Nanobody edits against a DUF7674 family protein

The target is a DUF7674 family protein from Rhodocyclales, possibly one domain of a longer chain. The binder is a 116-residue nanobody. All structures and outcomes here are computed, with no affinity measurements behind them.

Target sequence: MQTNAEFFRDARSKFPSLTEKADFHHLKYWGETPSEEQDSYSWFESVARALNSEMKREAYVKETRDFFAYVATILGNSSTEVQNCIDVAFVENLFWEVSPTKAGPYWALLPKSLQELYVDFHHRTPL

Starting nanobody: QVQLVESGGGLVQPRGSLRLSCAASGFIFKYRQMSWYRQAPGKEREMVSTIQGSGSKTNYSDSVKGRFTISRDNAKNTVYLHMNSLKPEDTAVYYCNAGAFGRFPWGQGTQVTVSS

Modelled complex:
């Protein structure tokens, strides 16, 4: 995975249900649907926002696990550009405004490589 | 070290204009969503405006929409807030922030005072 545009396209293709949720949050926040050329980074902020919303509802557990595993695979097989997007746009924003009790089950599903990125930035777990 | 330095505040008459600047260092600026917040005495800090890393999309609070314009210059690692049609209600300390949803370390801010 060499570019954020490739990552954007691949993620949307493999996770159509999550894409719909993320596009809703993206549209609500930015006022426009995401485009590959201009929003491939910012869309992953919207993906994190969508998953945080599902965590607050204690829902979407299997789909979240599958996406976390996908992102961890991409992290291990990608350019510095894509690694930065995973770290800063996605992982940094996970668990925002999610209570520790509700975050716990999803933190347990987050692969170690992604947990390390989170802790490296936040200096704590979300628990 | 992340540093955010706001400038351009001052005393201005109602309906006046000001341009705020925020110089950023210590992170990859071009990817970061950048925001302006403000805090009036006795009030909580509130979002004013935000801009995507590319500069292609912006968001404004209802209270400033149509009067304020956010912009950025990625070559200079700087974000701007052009404020027009200023009102006494706009009196606050203005802060820039580099975190999604307002989580990043805060600078010292710049005071904007709108009075007759």
């Amino acid at each position: 995975m060499q570019t954020n545009a490739e990552f954007f396209r691949d993620a949307r293709s493999k996770f159509p249900s999550l894409t719909e949720k993320a596009d809703f949050h993206h549209l609500k926040y930015w006022g426009e649907t995401p485009s590959e050329e201009q929003d491939s980074y910012s869309w992953f902020e919207s993906v994190a926002r969508a998953l945080n919303s599902e965590m607050k509802r204690e829902a979407y557990v299997k789909e979240t696990r599958d996406f976390f595993a996908y992102v961890a695979t991409i992290l291990g097989n990608s350019s510095t550009e894509v690694q930065n997007c995973i770290d800063v746009a996605f992982v940094e924003n996970l668990f925002w405004e999610v209570s520790p009790t509700k975050a716990g089950p999803y933190w347990a599903l987050l692969p170690k490589s992604l947990q390390e990125l989170y802790v490296d930035f936040h200096h704590r777990t979300p628990l | 070290q992340v540093q955010l330095v706001e400038s351009g505040g001052g005393l201005v008459q109602p309906r006046g204009s000001l341009r705020l600047s925020c110089a950023a260092s210590g992170f990859i600026f071009k990817y970061r969503q950048m925001s302006w917040y403000r805090q009036a005495p006795g009030k909580e800090r509130e979002m004013v405006s935000t801009i995507q890393g590319s500069g292609s999309k912006t968001n404004y609070s209802d209270s400033v929409k149509g009067r304020f314009t956010i912009s950025r210059d990625n070559a200079k690692n700087t974000v701007y807030l052009h404020m027009n049609s200023l009102k006494p209600e706009d009196t606050a300390v203005y802060y820039c922030n580099a975190g999604a949803f307002g989580r990043f370390p805060w600078g010292q801010g710049t005071q904007v005072t709108v009075s007759s």

The site is mostly helical. It offers aromatic surface (target Y29, W30, Y41, F121 and loop residue W96), acidic groups (D39, E45, E92 and loop residue E32), and other polar or charged side chains, including Q38, R49, N93 and H122. Residues are numbered sequentially along each chain, without an antibody numbering scheme. Each mutant is built on the current lead, the best design so far, and compared with it.

1. The binder is altered by R103I in CDR3. Its predicted grip on the target is thereby greatly loosened. Binder R103 hydrogen-bonds to target N93 and the backbone of E92, and lies against W96. Isoleucine has no side-chain donors, which may explain the loss, although the mutant cannot be placed reliably enough to read its contacts. The starting design remains the current lead.

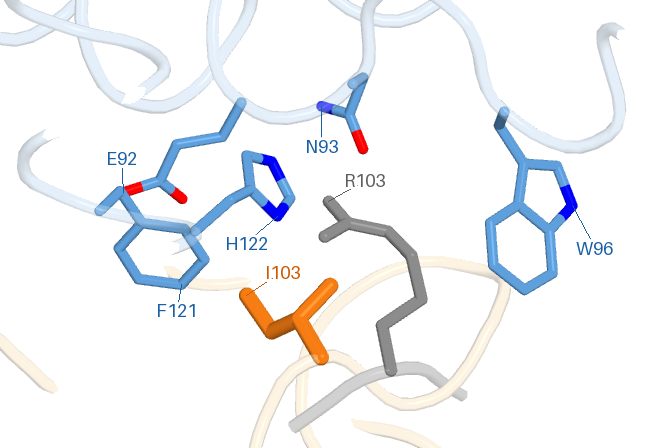
R103I near target E92, N93 and W96, with the old side chain gray, the new one orange and target residues blue. Each close-up shows one of several predicted models, with close polar atoms joined by dashes; the text follows the consensus of the predictions, so the two can differ.

2. With A100L and R103L, both in CDR3, the binder is predicted to grip much worse. Binder A100 only grazes target N93, while leucine at 103 again removes the arginine's hydrogen-bond donors. That could be enough, but the binding geometry is uncertain and added bulk at 100 may contribute. Neither edit is kept.

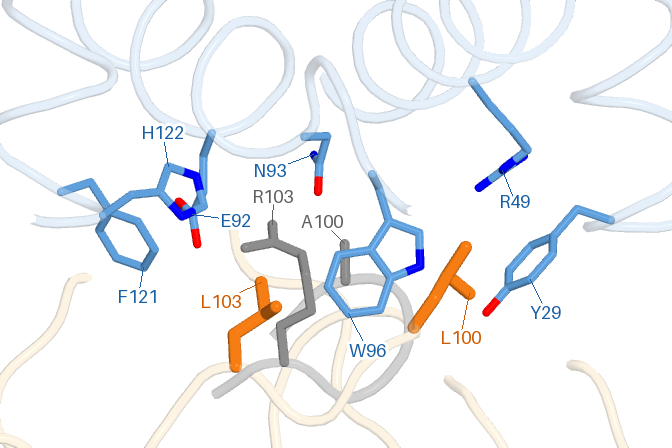
A100L and R103L, with the mutant laid onto the earlier design's pose, near target Y29, E92, N93 and W96.

3. Here Q33W in CDR1 and N59Y in CDR2 sharply lower predicted binding. Binder Q33 hydrogen-bonds to target Y29 and E45 and rests against W30, while binder N59 bonds to the Y29 backbone. Large rings plausibly fit poorly where these amides sit. No dependable model of the complex emerges, and the two effects cannot be separated. Both edits are dropped.

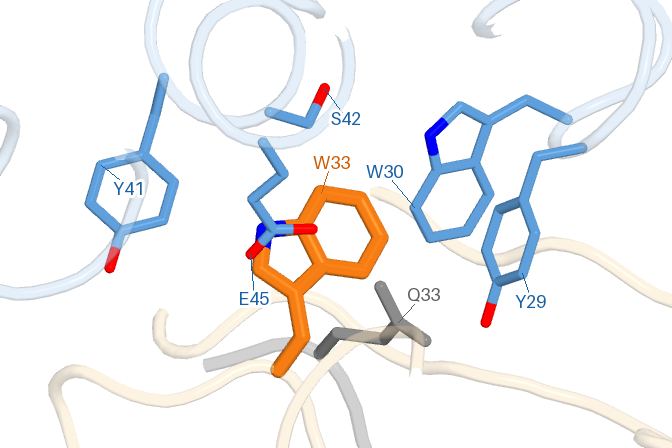
Q33W among target Y29, W30, Y41, S42 and E45.

4. F101S in CDR3: a worse binder, by prediction. The phenylalanine lies against target Y29, R49, N93 and W96, and serine retains only W96. Elsewhere, binder Q33 loses its bond to target E45, and binder S56 leaves target Q38. A small polar side chain probably cannot cover the surface that the ring does, and F101 stays.

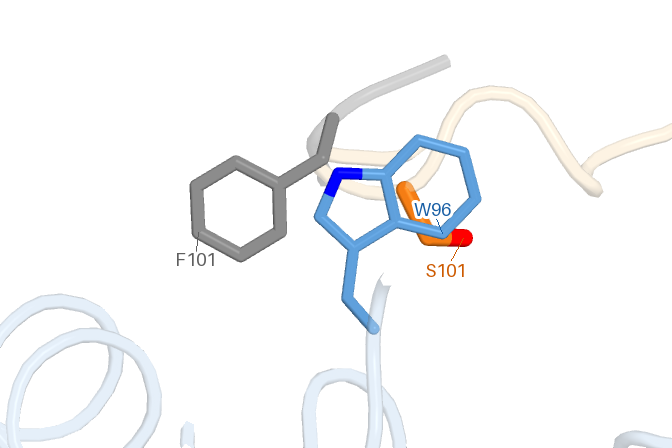
F101S beside target W96, with the old binder laid onto the new pose.

5. The edits Y31L in CDR1 and K57L in CDR2 leave the predicted grip about as it was. Binder L31 still meets target Y41 and N84, and adds a backbone hydrogen bond to Y41. Binder L57 stays against target W30 and E32 but gives up the lysine's salt bridges to E32 and D39 and its bond to the T33 backbone. The Q33 and S56 contacts lost in mutant 4 go here too. A gain at one position may offset a loss at the other, but the pair cannot establish that. The current lead is unchanged.

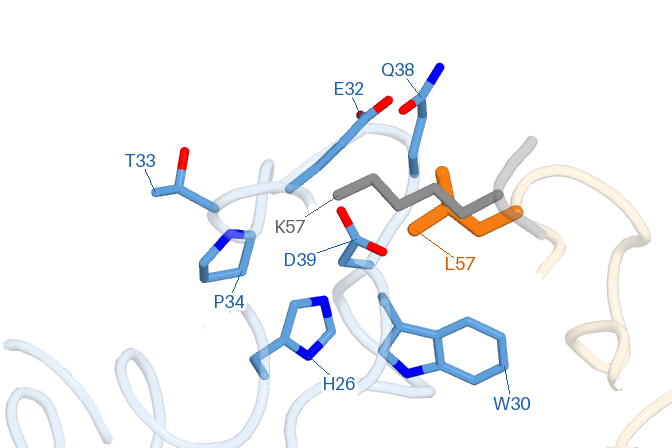
K57L near target W30, E32, T33 and D39.

6. With A100I, the binder is expected to grip the target worse. Where alanine merely brushes target N93, isoleucine presses against Y29, and binder Q33 loses its bond to target E45. The branched side chain may nudge the neighboring interface out of place. Mutant 5 loses the same bond with no net cost, however, so the contacts give an incomplete explanation. A100 is retained.

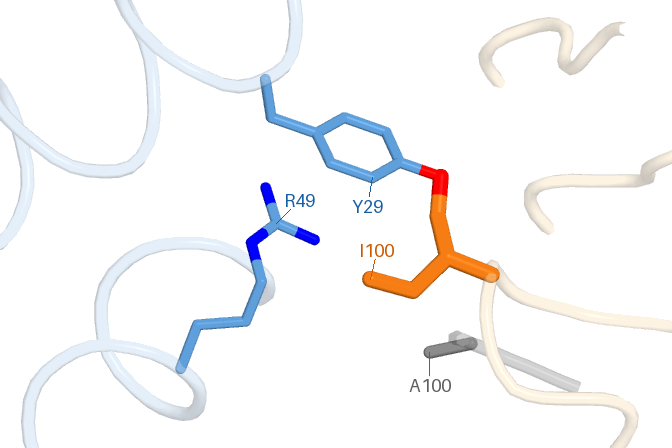
A100I near target Y29 and R49, with the old binder laid onto the new pose.

7. Here Q52N and T58Y, both in CDR2, lower predicted binding. Binder Q52 sits against target W30 and S42 and hydrogen-bonds to D39, whereas T58 scarcely reaches W30. Asparagine is one methylene shorter and may fall short of D39, or the tyrosine may be hard to accommodate. The mutant's placement is too uncertain to decide, and both edits are set aside.

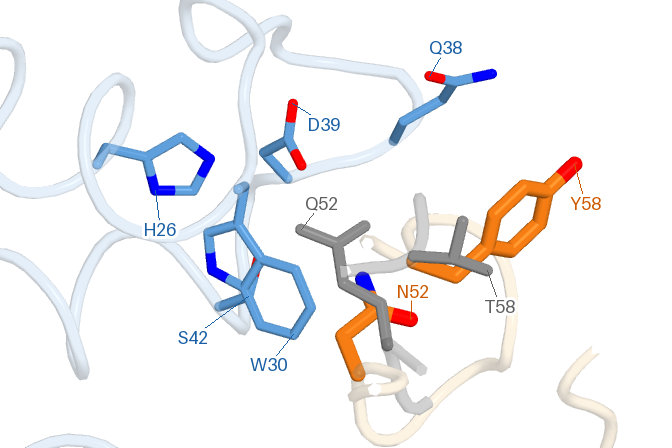
Q52N and T58Y near target W30, Q38, D39 and S42.

8. K57V with F101E: a far worse binder in the prediction, with no trustworthy bound arrangement. Valine removes the positive charge facing target E32 and D39, although mutant 5 shows that this loss can be tolerated in another pairing. Glutamate puts a charge where the binder's ring meets target Y29 and W96. Given mutant 4, losing that ring is a likely contributor. Neither edit goes forward.

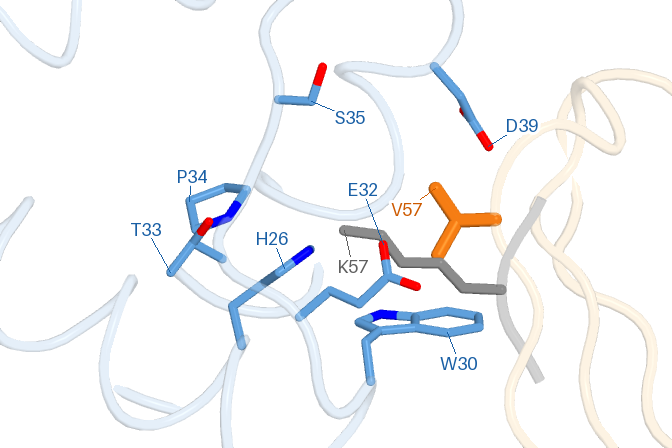
K57V near target W30, E32, T33 and D39.

9. The binder is altered by F101L, and its modelled grip loosens. Like serine, leucine keeps contact with target W96 but loses Y29, R49 and N93, and the bond from binder Q33 to target E45 disappears. Since leucine is also hydrophobic, the position seems to need the reach and flat face of a ring. The starting design is still the current lead.

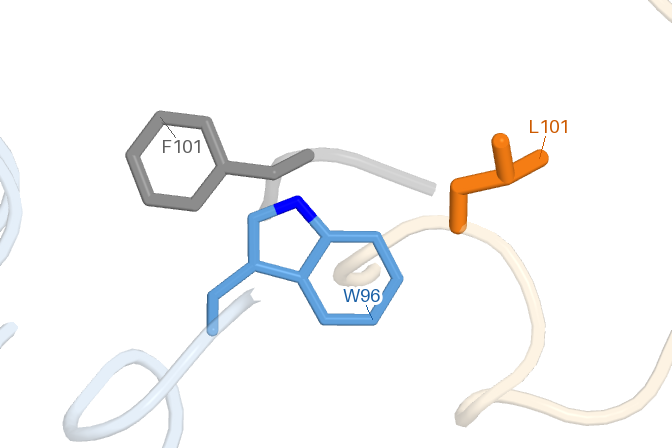
F101L beside target W96, with the old binder laid onto the new pose.

10. With Q33H and A100S, the binder is predicted to grip worse. Histidine can form hydrogen bonds, but its rigid ring may not meet target Y29 and E45 as the flexible glutamine does. Serine adds a hydroxyl near target N93. The modelled complex is too doubtful to show which change matters, and both are discarded.

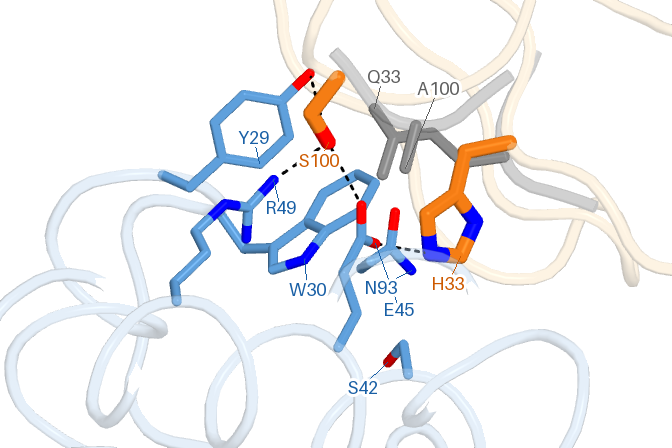
Q33H and A100S near target Y29, W30, E45 and N93.

11. Here S56G in CDR2 keeps predicted binding roughly steady. The serine rests against target Q38, while glycine makes no consistent contact. Neighboring binder K57 also loses its bond to the target T33 backbone. Both interactions appear to contribute little, but with no gain the current lead keeps S56.

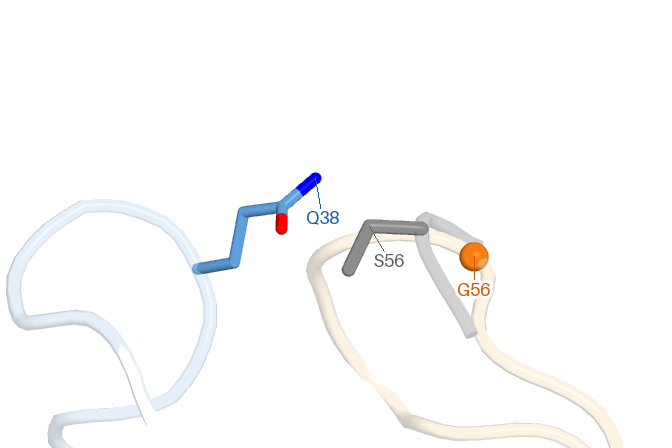
S56G beside target Q38.

12. I51V with K57R, both in CDR2: a better binder, by prediction. Binder position 51 only skims target W30, before and after. R57 keeps the lysine's contact with target W30 and its salt bridges to E32 and D39, and trades the T33 backbone bond for one to Q38. Arginine's broad, donor-rich tip plausibly suits this acidic patch beside a tryptophan, though a contribution from valine cannot be excluded. This mutant becomes the current lead, carrying both edits.

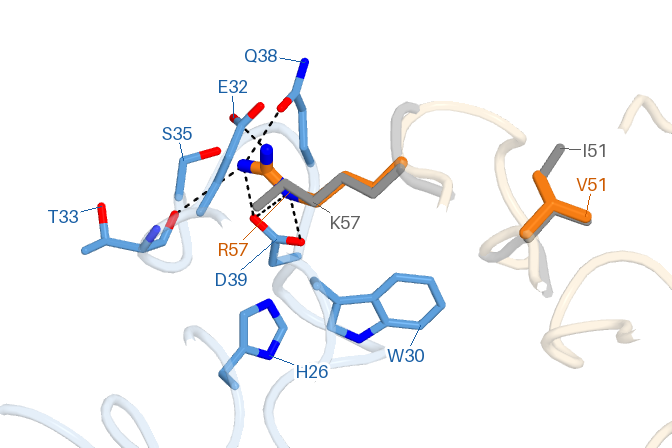
I51V and K57R near target W30, E32, Q38 and D39.

13. The binder is altered by F104Y in CDR3. Its predicted grip is thereby greatly tightened. In the current lead, F104 makes only glancing contact with target E92 and F121. Tyrosine settles against W96, F121 and H122 and hydrogen-bonds to H122. The added hydroxyl probably anchors the ring in this aromatic cluster. F104Y joins I51V and K57R in the current lead.

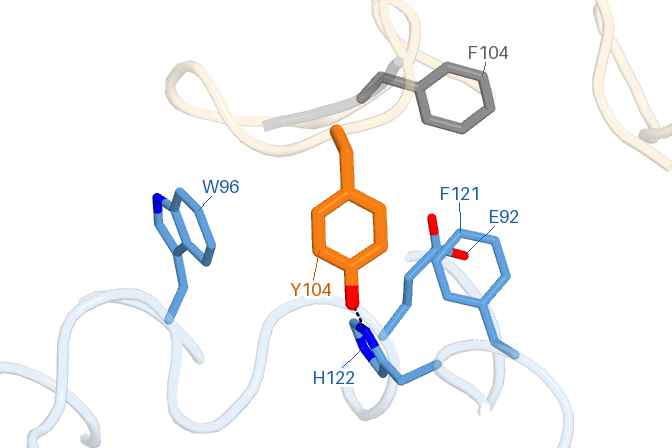
F104Y among target E92, W96, F121 and H122.

14. With Y104H, the binder is expected to grip worse. Histidine hardly reaches target W96 and H122, and both the F121 contact and the hydrogen bond are gone. Taken with phenylalanine, this suggests that the position rewards tyrosine's particular combination of ring size and a distant polar tip. Y104 stays.

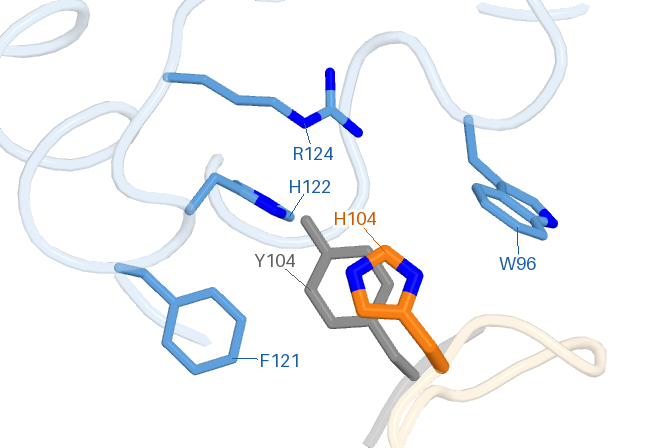
Y104H near target W96, F121 and H122.

15. Here R103G lowers predicted binding sharply. In the current lead, R103 lies along target E92 and W96, forms a salt bridge with E92 and hydrogen-bonds to N93. Glycine keeps only a faint touch on W96. Binder A100 gains contact with target E45, but binder Y31 leaves N84, S56 leaves Q38, and Y104 loses its bond to H122. Together with mutant 1, this suggests that arginine both binds directly and helps seat the rest of the interface. The edit is rejected.

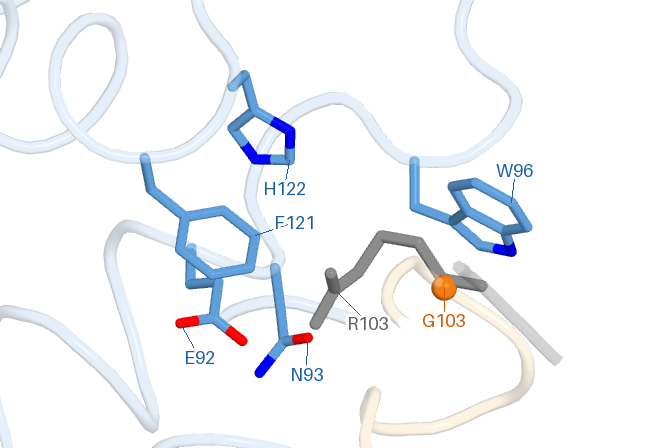
R103G near target E92, N93 and W96.

16. Y31S with R32H, both in CDR1: a much worse binder, as modelled. Serine loses most of the tyrosine's contact with target Y41 and N84. Histidine gives up the arginine's contact with target V88 and its salt bridge to E92, just grazing N84. Binder Q33 also lets go of target Y29. S56 exchanges its close fit against target Q38 for a hydrogen bond, and binder N59 and F101 gain contacts with target Y29 and E92, respectively, but these do not compensate. Lost bulk and lost charge may both matter, and neither edit is kept.

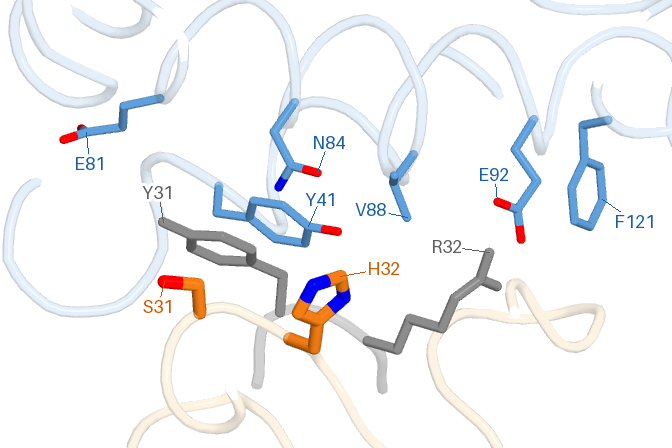
Y31S and R32H near target Y41, N84, V88 and E92.

The best design overall is mutant 13, carrying I51V, K57R and F104Y. It is predicted to bind far better than the start, and its interface is modelled with confidence.

Final nanobody: QVQLVESGGGLVQPRGSLRLSCAASGFIFKYRQMSWYRQAPGKEREMVSTVQGSGSRTNYSDSVKGRFTISRDNAKNTVYLHMNSLKPEDTAVYYCNAGAFGRYPWGQGTQVTVSS

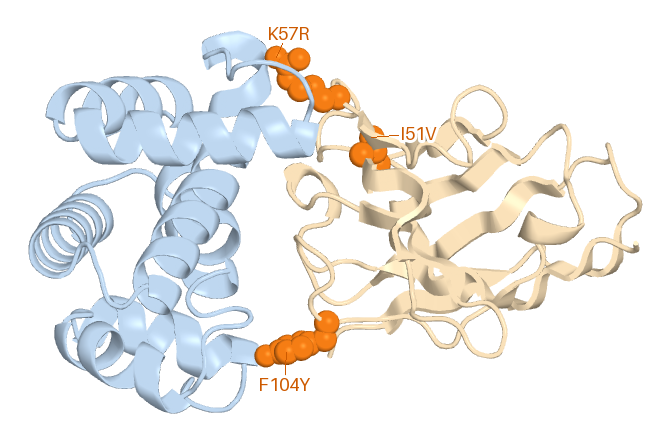
The whole final complex, with the target pale blue, the binder pale orange and side chains that differ from the start as orange spheres.

The predictions favor three CDR3 anchors around target W96: phenylalanine at binder 101, reaching toward Y29 and R49; arginine at 103, engaging E92 and N93; and tyrosine at 104, meeting F121 and H122. With less certainty, because the edits come in pairs, they favor arginine at binder 57 facing target E32 and D39, arginine at 32 facing E92, and a sizeable side chain at 31 against Y41. They also support keeping the amides of binder Q33, Q52 and N59 around target Y29 and W30, while position 56 tolerates glycine. They argue against shrinking the ring at 101 or 104, replacing R103 with an aliphatic residue or glycine, and adding branched bulk at 100.